Designing a minibinder against glutathione S-transferase

A phenylalanine sits one residue from the end of the target, a glutathione S-transferase from a jawed vertebrate, and offers its ring to a 63-residue minibinder. Every structure and outcome here comes from a computer model, and none from measurement.

Target sequence: MSGKVVLYYFNGRGKMESIRWLLAVAGVEFEEVHLTTKEQFKKLVDDGALLFHQVPLVEMDGMKLVQTKAILNYIAGKYNLYGKDIKERLMIDMYSEGARDIMDMIMILPFTPADQKQSQLDKIQGKAKERTLPAYEKALAHSQYLVGTQLSCADVHLLEVTLMLEEVLPTILSTFPKIQEFQKRMKAIPAISKFLQPGSQRKSPPDEVYVKTVMNVLSHLFK

Starting binder: RRFRDDDDDDDDEYRERLAKRYGRYLIARYVEGKPPDPLAGLSEEEKIDIFEAFIDMLYRSFL

Folding the sequences together gives this model.
Amino acid sequence: MSGKVVLYYFNGRGKMESIRWLLAVAGVEFEEVHLTTKEQFKKLVDDGALLFHQVPLVEMDGMKLVQTKAILNYIAGKYNLYGKDIKERLMIDMYSEGARDIMDMIMILPFTPADQKQSQLDKIQGKAKERTLPAYEKALAHSQYLVGTQLSCADVHLLEVTLMLEEVLPTILSTFPKIQEFQKRMKAIPAISKFLQPGSQRKSPPDEVYVKTVMNVLSHLFK
Amino acid sequence: RRFRDDDDDDDDEYRERLAKRYGRYLIARYVEGKPPDPLAGLSEEEKIDIFEAFIDMLYRSFL
Repeated sequence: MSGKVVLYYFNGRGKMESIRWLLAVAGVEFEEVHLTTKEQFKKLVDDGALLFHQVPLVEMDGMKLVQTKAILNYIAGKYNLYGKDIKERLMIDMYSEGARDIMDMIMILPFTPADQKQSQLDKIQGKAKERTLPAYEKALAHSQYLVGTQLSCADVHLLEVTLMLEEVLPTILSTFPKIQEFQKRMKAIPAISKFLQPGSQRKSPPDEVYVKTVMNVLSHLFK
Repeated sequence: RRFRDDDDDDDDEYRERLAKRYGRYLIARYVEGKPPDPLAGLSEEEKIDIFEAFIDMLYRSFL
């Protein structure tokens, strides 16, 4: 029980992907139950597994965990990725929420109407280039990590979001050399190098199959 | 992000109908394989509103 971690989500990124990243960096093995039907979701609700009738759901340490931020904070705290004191934890949270803001803007792209996708990309680029990435660049100017002297979940989230940004805006990092150096350092970490290899549990960018799966599982909400 | 005032049920119902309209469009297109209903009767602002209502509902129900 205590050693088994099970993720309940779609076979895709969404809000679960940051949890997959953090577990992988922590060296924690996990299994996945991929939801493909509304009956699977209804069963989780009927069994009382979903505190708020929402996924992500993580079974870990004999508990059924919900709410992405709560789950990430638990894992970060458990595996020494959440700073040494309350001040470091505050800074980690500040940087993590900045990354989450960008990831959330990217996450909706597969659902975005075709004639609005470029506008959404322009908004992502504007916020990332003008506000978010400069803050990380400044933090990394004289430090190997965003906070303190050791790896934290903020660093994991920064790597995740900057890779996501490059997928949708390939030249976005060209004016941020400290972030580029940071990515190289993070990619050299063995657990991260392994997670980035083909065949790992890291999910591909979302596609039409992902949209179909999400809408199929949730079809009852839109009828 | 957005919190709900208990006295705003009519606005909530309107946004719910918008979210469901966009959700049904996505279901027809990606799940059922039907030609999508065009959103051509909607202005650009209405298209933005319907998508935002859908995203709000999606997050409230799943994420």

That phenylalanine is the target's F222. The binder's first helix lies along it and the nearby target residues E208 to S219. The second helix covers the target's I108 to Q116, and the binder's tail reaches target V55. Replacements are always in the binder, and each variant is compared with the parent, the best design so far.

1. Should V31N+E44D+L63H take priority among binders to make? Prediction: yes, binding rises. On the first helix, N31 trades valine's nonpolar contacts for a hydrogen bond to target N216. On the second, D44 bonds to target Q116, whereas E44 has no lasting partner. At the tip of the tail, L63 only grazes the target, but H63 hydrogen-bonds to target Q67 and, through its backbone, to V55 and T68. Better polar pairing plausibly explains the gain, though no replacement can claim it alone. This variant becomes the parent.

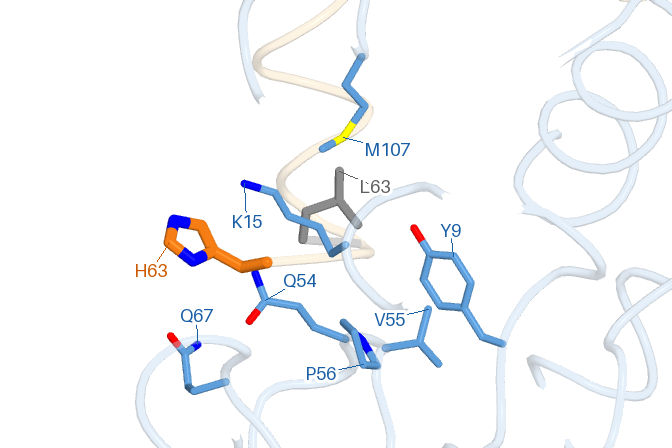
L63H near target Q54, V55 and Q67, with the old side chain gray, the new one orange and target residues blue. Each close-up shows one of several predicted models, with close polar atoms joined by dashes; the text goes by what most predictions agree on, which may be fewer bonds.

2. Is G23I harmful or helpful? Prediction: very harmful, apparently. The first-helix glycine lies just within reach of target M215 and F222. Isoleucine does rest against F222, but binder R24 loses its hydrogen bond to that residue's backbone, and binder I27 leaves target M215 and S219. The helix probably needs glycine's small size to sit close.

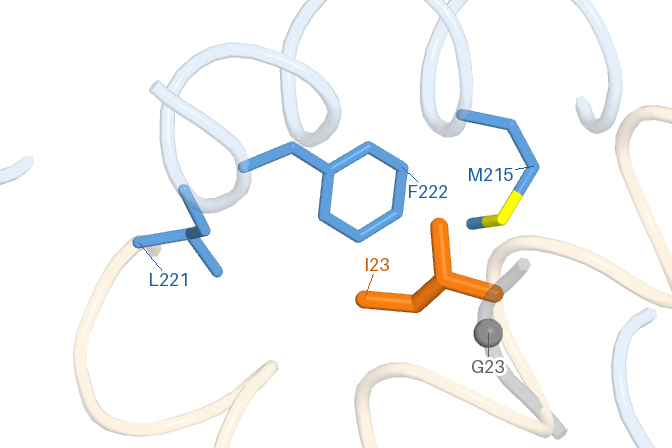
G23I beside target M215, L221 and F222.

3. Is K47H+I55Y+R60N expected to bind the target more strongly? Prediction: no, it appears to bind much more weakly. All three lie on the second helix. H47, shorter than lysine and mostly uncharged, gives up the salt bridge to target D115. Y55 adds target F111 to its I108 contact, and N60 exchanges contact with target L221 for a backbone bond to Q54. Meanwhile binder Y22 and D44 lose their hydrogen bonds. The missing charge or crowding by tyrosine could be responsible.

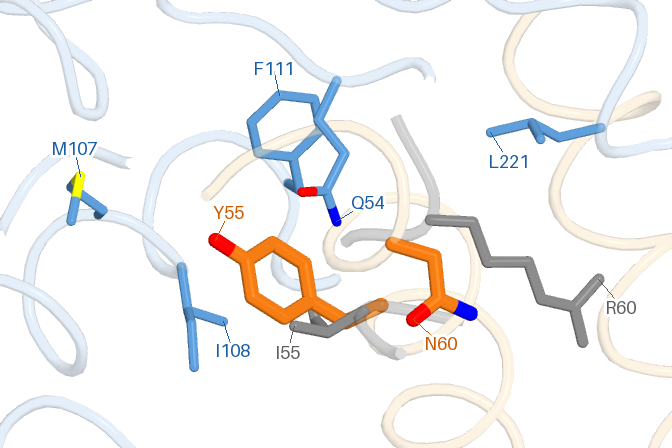
R60N and I55Y with target Q54, I108, F111 and L221.

4. L39V+K47R+F51R is a better predicted binder than the parent: agree or disagree? Prediction: disagree, it binds far worse. Loop residue 39 has little contact to lose. R47 keeps lysine's charge but finds no stable partner, and R51 takes over the salt bridge to target D115. That removes the F51 ring from target I108, F111 and T112, and binder Y22 loses its bond to F111. Uncovering this hydrophobic patch is a likely cost, although the replacements are not tested separately.

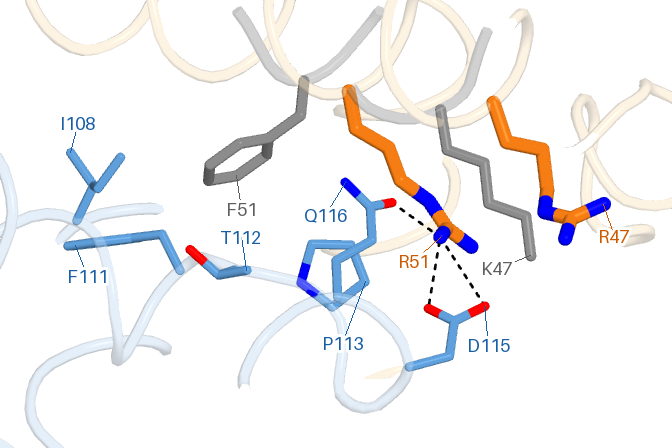
F51R and K47R with target I108, F111, P113 and D115.

5. What is the verdict on Y22L: tighter, looser or the same? Prediction: looser. This first-helix tyrosine hydrogen-bonds to the backbone of target F111 and leans against P113. Leucine keeps neither contact, presumably because it lacks both the hydroxyl and the reach.

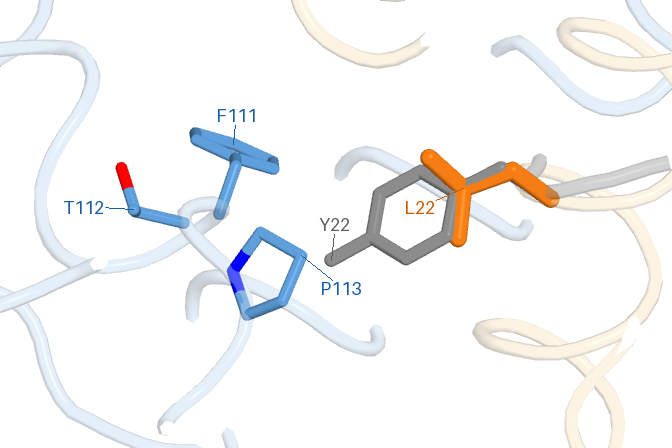
Y22L near target F111, T112 and P113.

6. What does Y30D do to the modelled affinity? Prediction: it lowers it. Late in the first helix, tyrosine spreads across target E208, V211 and K212. Aspartate keeps only K212 and brings a negative charge close to E208, while binder N31 loses its bond to target N216. Lost surface and repulsion probably both contribute.

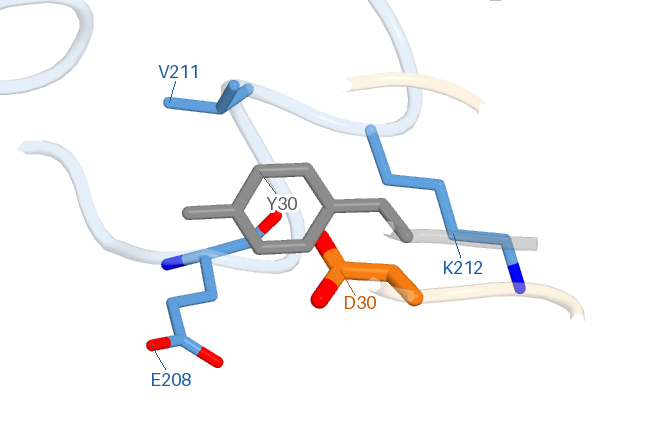
Y30D facing target E208, V211 and K212.

7. Does F62I deserve priority? Prediction: yes, binding rises. In the tail, phenylalanine touches target K15, V55, M107 and L218. Isoleucine keeps K15 and L218 and exchanges the others for the rings of Y9 and F10. Its binder neighbors gain too, with S61 meeting target F41 and H63 meeting Q54. The smaller, branched side chain seems to let the whole tail settle better. This variant is the new parent.

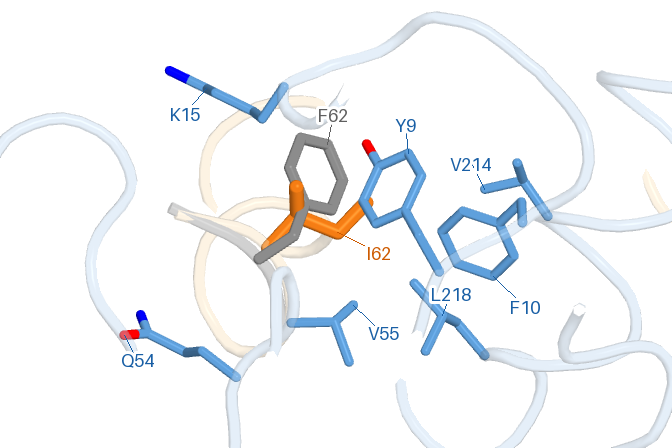
F62I among target Y9, F10, K15 and L218.

8. Does K20W+S61H+H63S help or harm? Prediction: it harms, apparently. On the first helix, W20 adds hydrogen bonds to the backbone of target F222 and K223. At the end of the second, H61 adds bonds to target H53 and H220. S63 keeps the same partners as histidine. The contacts do not explain the loss, so a richer-looking interface need not be a better one.

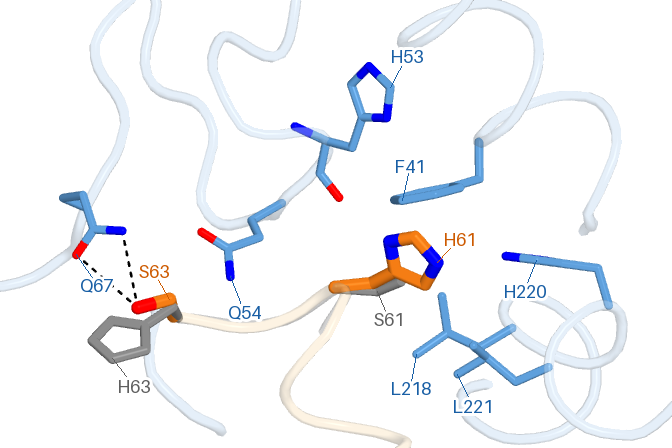
S61H and H63S with target F41, H53, Q67 and H220.

9. Is R60L predicted to bind more strongly? Prediction: no, it appears comparable. Arginine only skims target F52, H53, Q54 and L221. Leucine settles against L221, but that added hydrophobic contact seems to count for little at this lightly engaged position. The parent keeps R60.

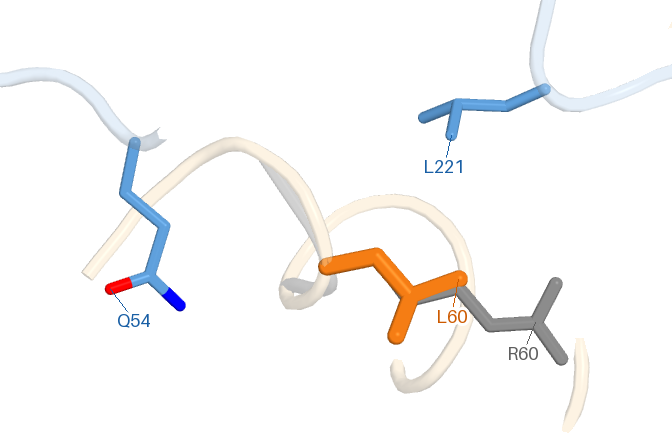
R60L near target Q54 and L221.

10. Would you agree that S61G is a better predicted binder than the parent? Prediction: disagree, it is about equal. Glycine gives up serine's contacts with target F41 and L218 but preserves the backbone hydrogen bond to target V55. The main chain may matter more here than the small side chain does. Serine stays.

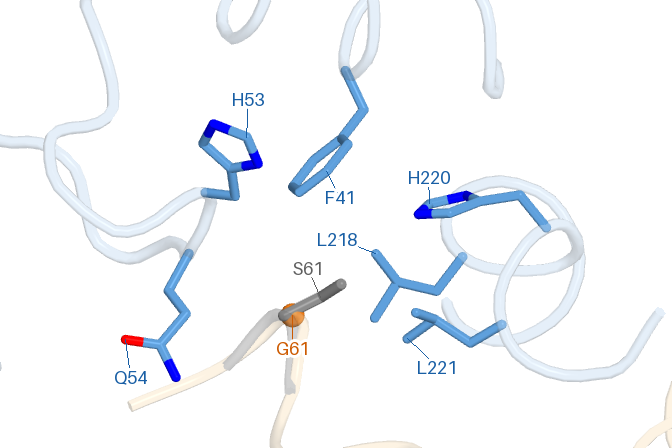
S61G near target F41, Q54 and L218.

11. Tighter, looser or the same for R24F+K47E+R60K? Prediction: looser. F24 cannot supply arginine's hydrogen bond to the backbone of target F222, and it hardly reaches that residue. E47 bonds to target Q116 but replaces the salt bridge to D115 with a pairing of like charges. K60 is as loosely engaged as arginine. Positions 24 and 47 are the natural suspects, with no way to divide the blame.

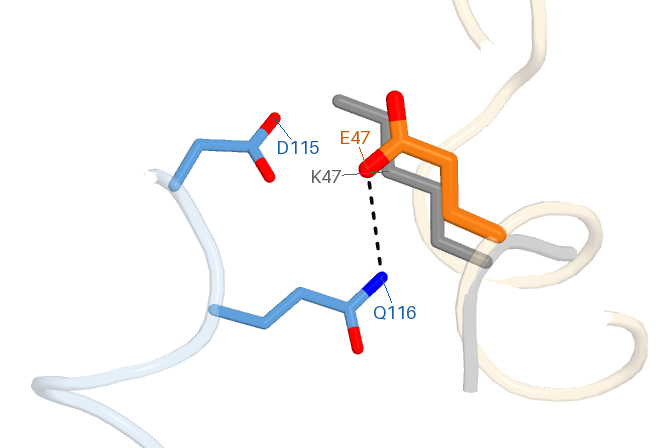
K47E beside target D115 and Q116.

12. How does Y30F+R60L+I62Y affect the modelled affinity? Prediction: it lowers it sharply. F30 retains tyrosine's contacts with target E208, V211 and K212, and R60L alone makes little difference. Y62 loses target F10 and L218, while binder Y59 slips off target K15 and H63 off Q54. A large ring may unsettle the tail, which would fit isoleucine's advantage over phenylalanine, though the missing hydroxyl at 30 cannot be excluded.

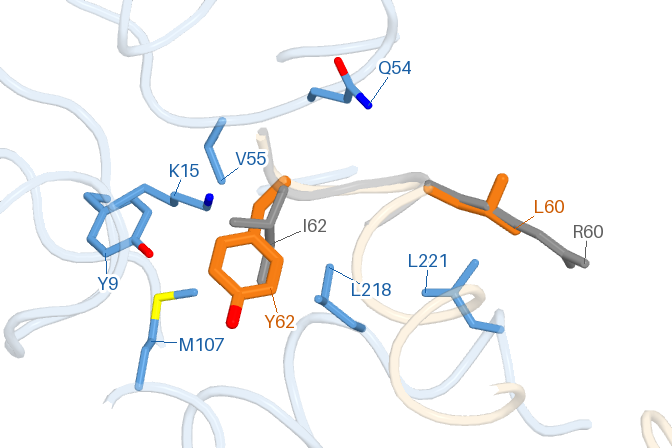
I62Y and R60L with target Y9, K15, L218 and L221.

13. Should L58I go ahead of the parent in the queue? Prediction: no particular reason, as binding is essentially unchanged. This second-helix leucine touches target F111 and F222, and isoleucine keeps only F222. The loss may be tolerated because binder F51 and F54 still cover F111. Leucine stays.

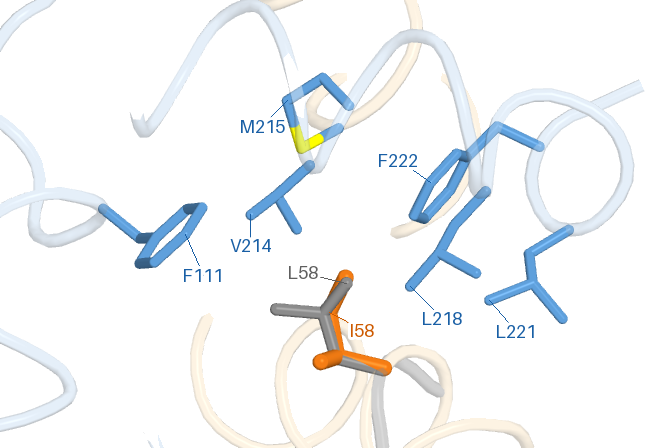
L58I with target F111, M215 and F222.

14. Is I48A+Y59W+H63P helpful or harmful? Prediction: harmful, apparently. Position 48 is marginal to the interface with either side chain. W59 reaches target M107 and I108 but loses tyrosine's backbone bond to Q54. P63 keeps one link to target T68, yet loses the hydrogen bonds to V55 and Q67, and binder S61 and I62 also shed contacts. Proline has no backbone NH to donate, which makes it a plausible culprit, but tryptophan's bulk could also disturb the tail.

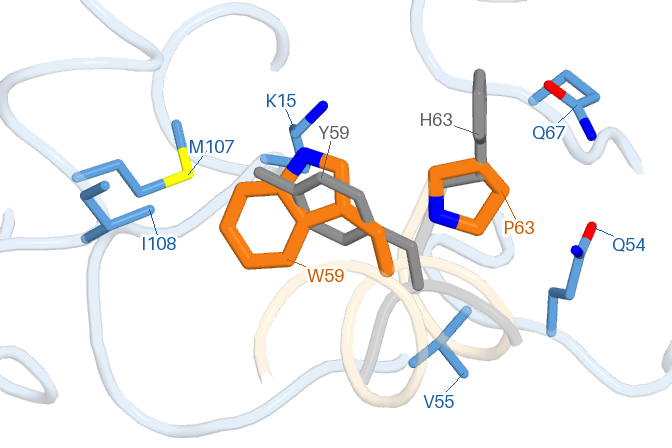
H63P and Y59W with target K15, V55, Q67 and I108.

15. Is I48V expected to bind more strongly? Prediction: no, it appears comparable. Both side chains merely brush target Q116 and K123 from the second helix, so trimming one carbon probably removes nothing important. The parent is retained.

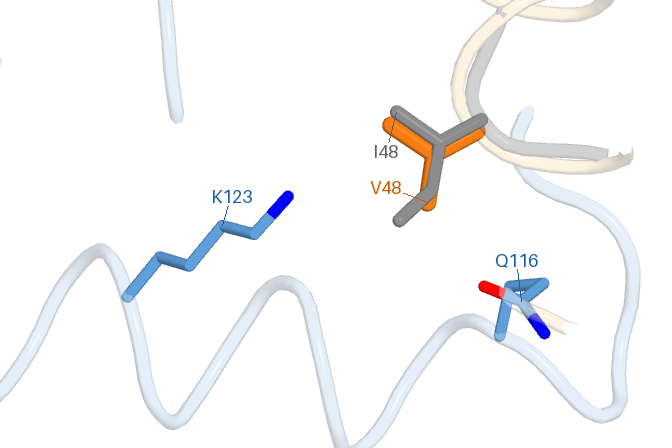
I48V near target Q116 and K123.

The best design overall is variant 7, carrying V31N+E44D+F62I+L63H. It is predicted to bind better than the starting design, and its interface is modelled with confidence.

Final binder: RRFRDDDDDDDDEYRERLAKRYGRYLIARYNEGKPPDPLAGLSDEEKIDIFEAFIDMLYRSIH

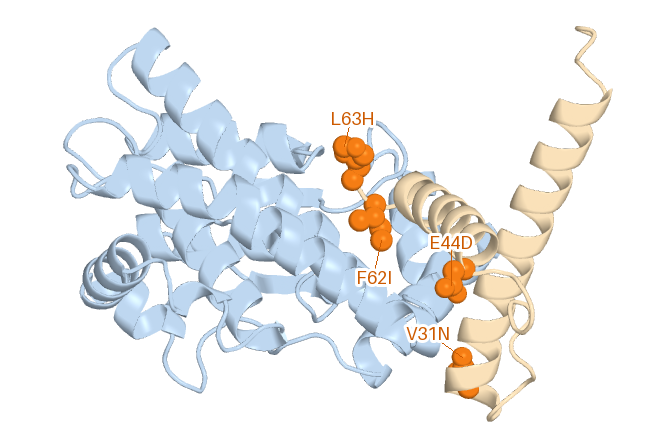
The final complex, with the target pale blue, the binder pale orange and side chains that differ from the start as orange spheres.

What, then, does this target want? The predictions favor a hydrophobic second-helix face, with binder F51, F54, I55 and L58 covering target I108, F111 and F222, although those positions are only partly tested. On the first helix they favor tyrosine at 22 for the backbone of target F111, glycine at 23 for a close approach, and a ring at 30 over target E208, V211 and K212. In the tail they favor isoleucine at 62, against target Y9, F10, K15 and L218, with a backbone free to bond to V55 and T68.

The polar contacts rest on combined replacements and are less certain: binder R24 to target F222, N31 to N216, D44 to Q116, K47 to D115 and H63 to Q67. Binder positions 48, 58, 60 and 61 tolerate the single replacements tried. The predictions argue against bulk at 23, leucine at 22, an acid at 30 and a large ring at 62, and more tentatively against an acid at 47, a charge at 51 and proline at 63.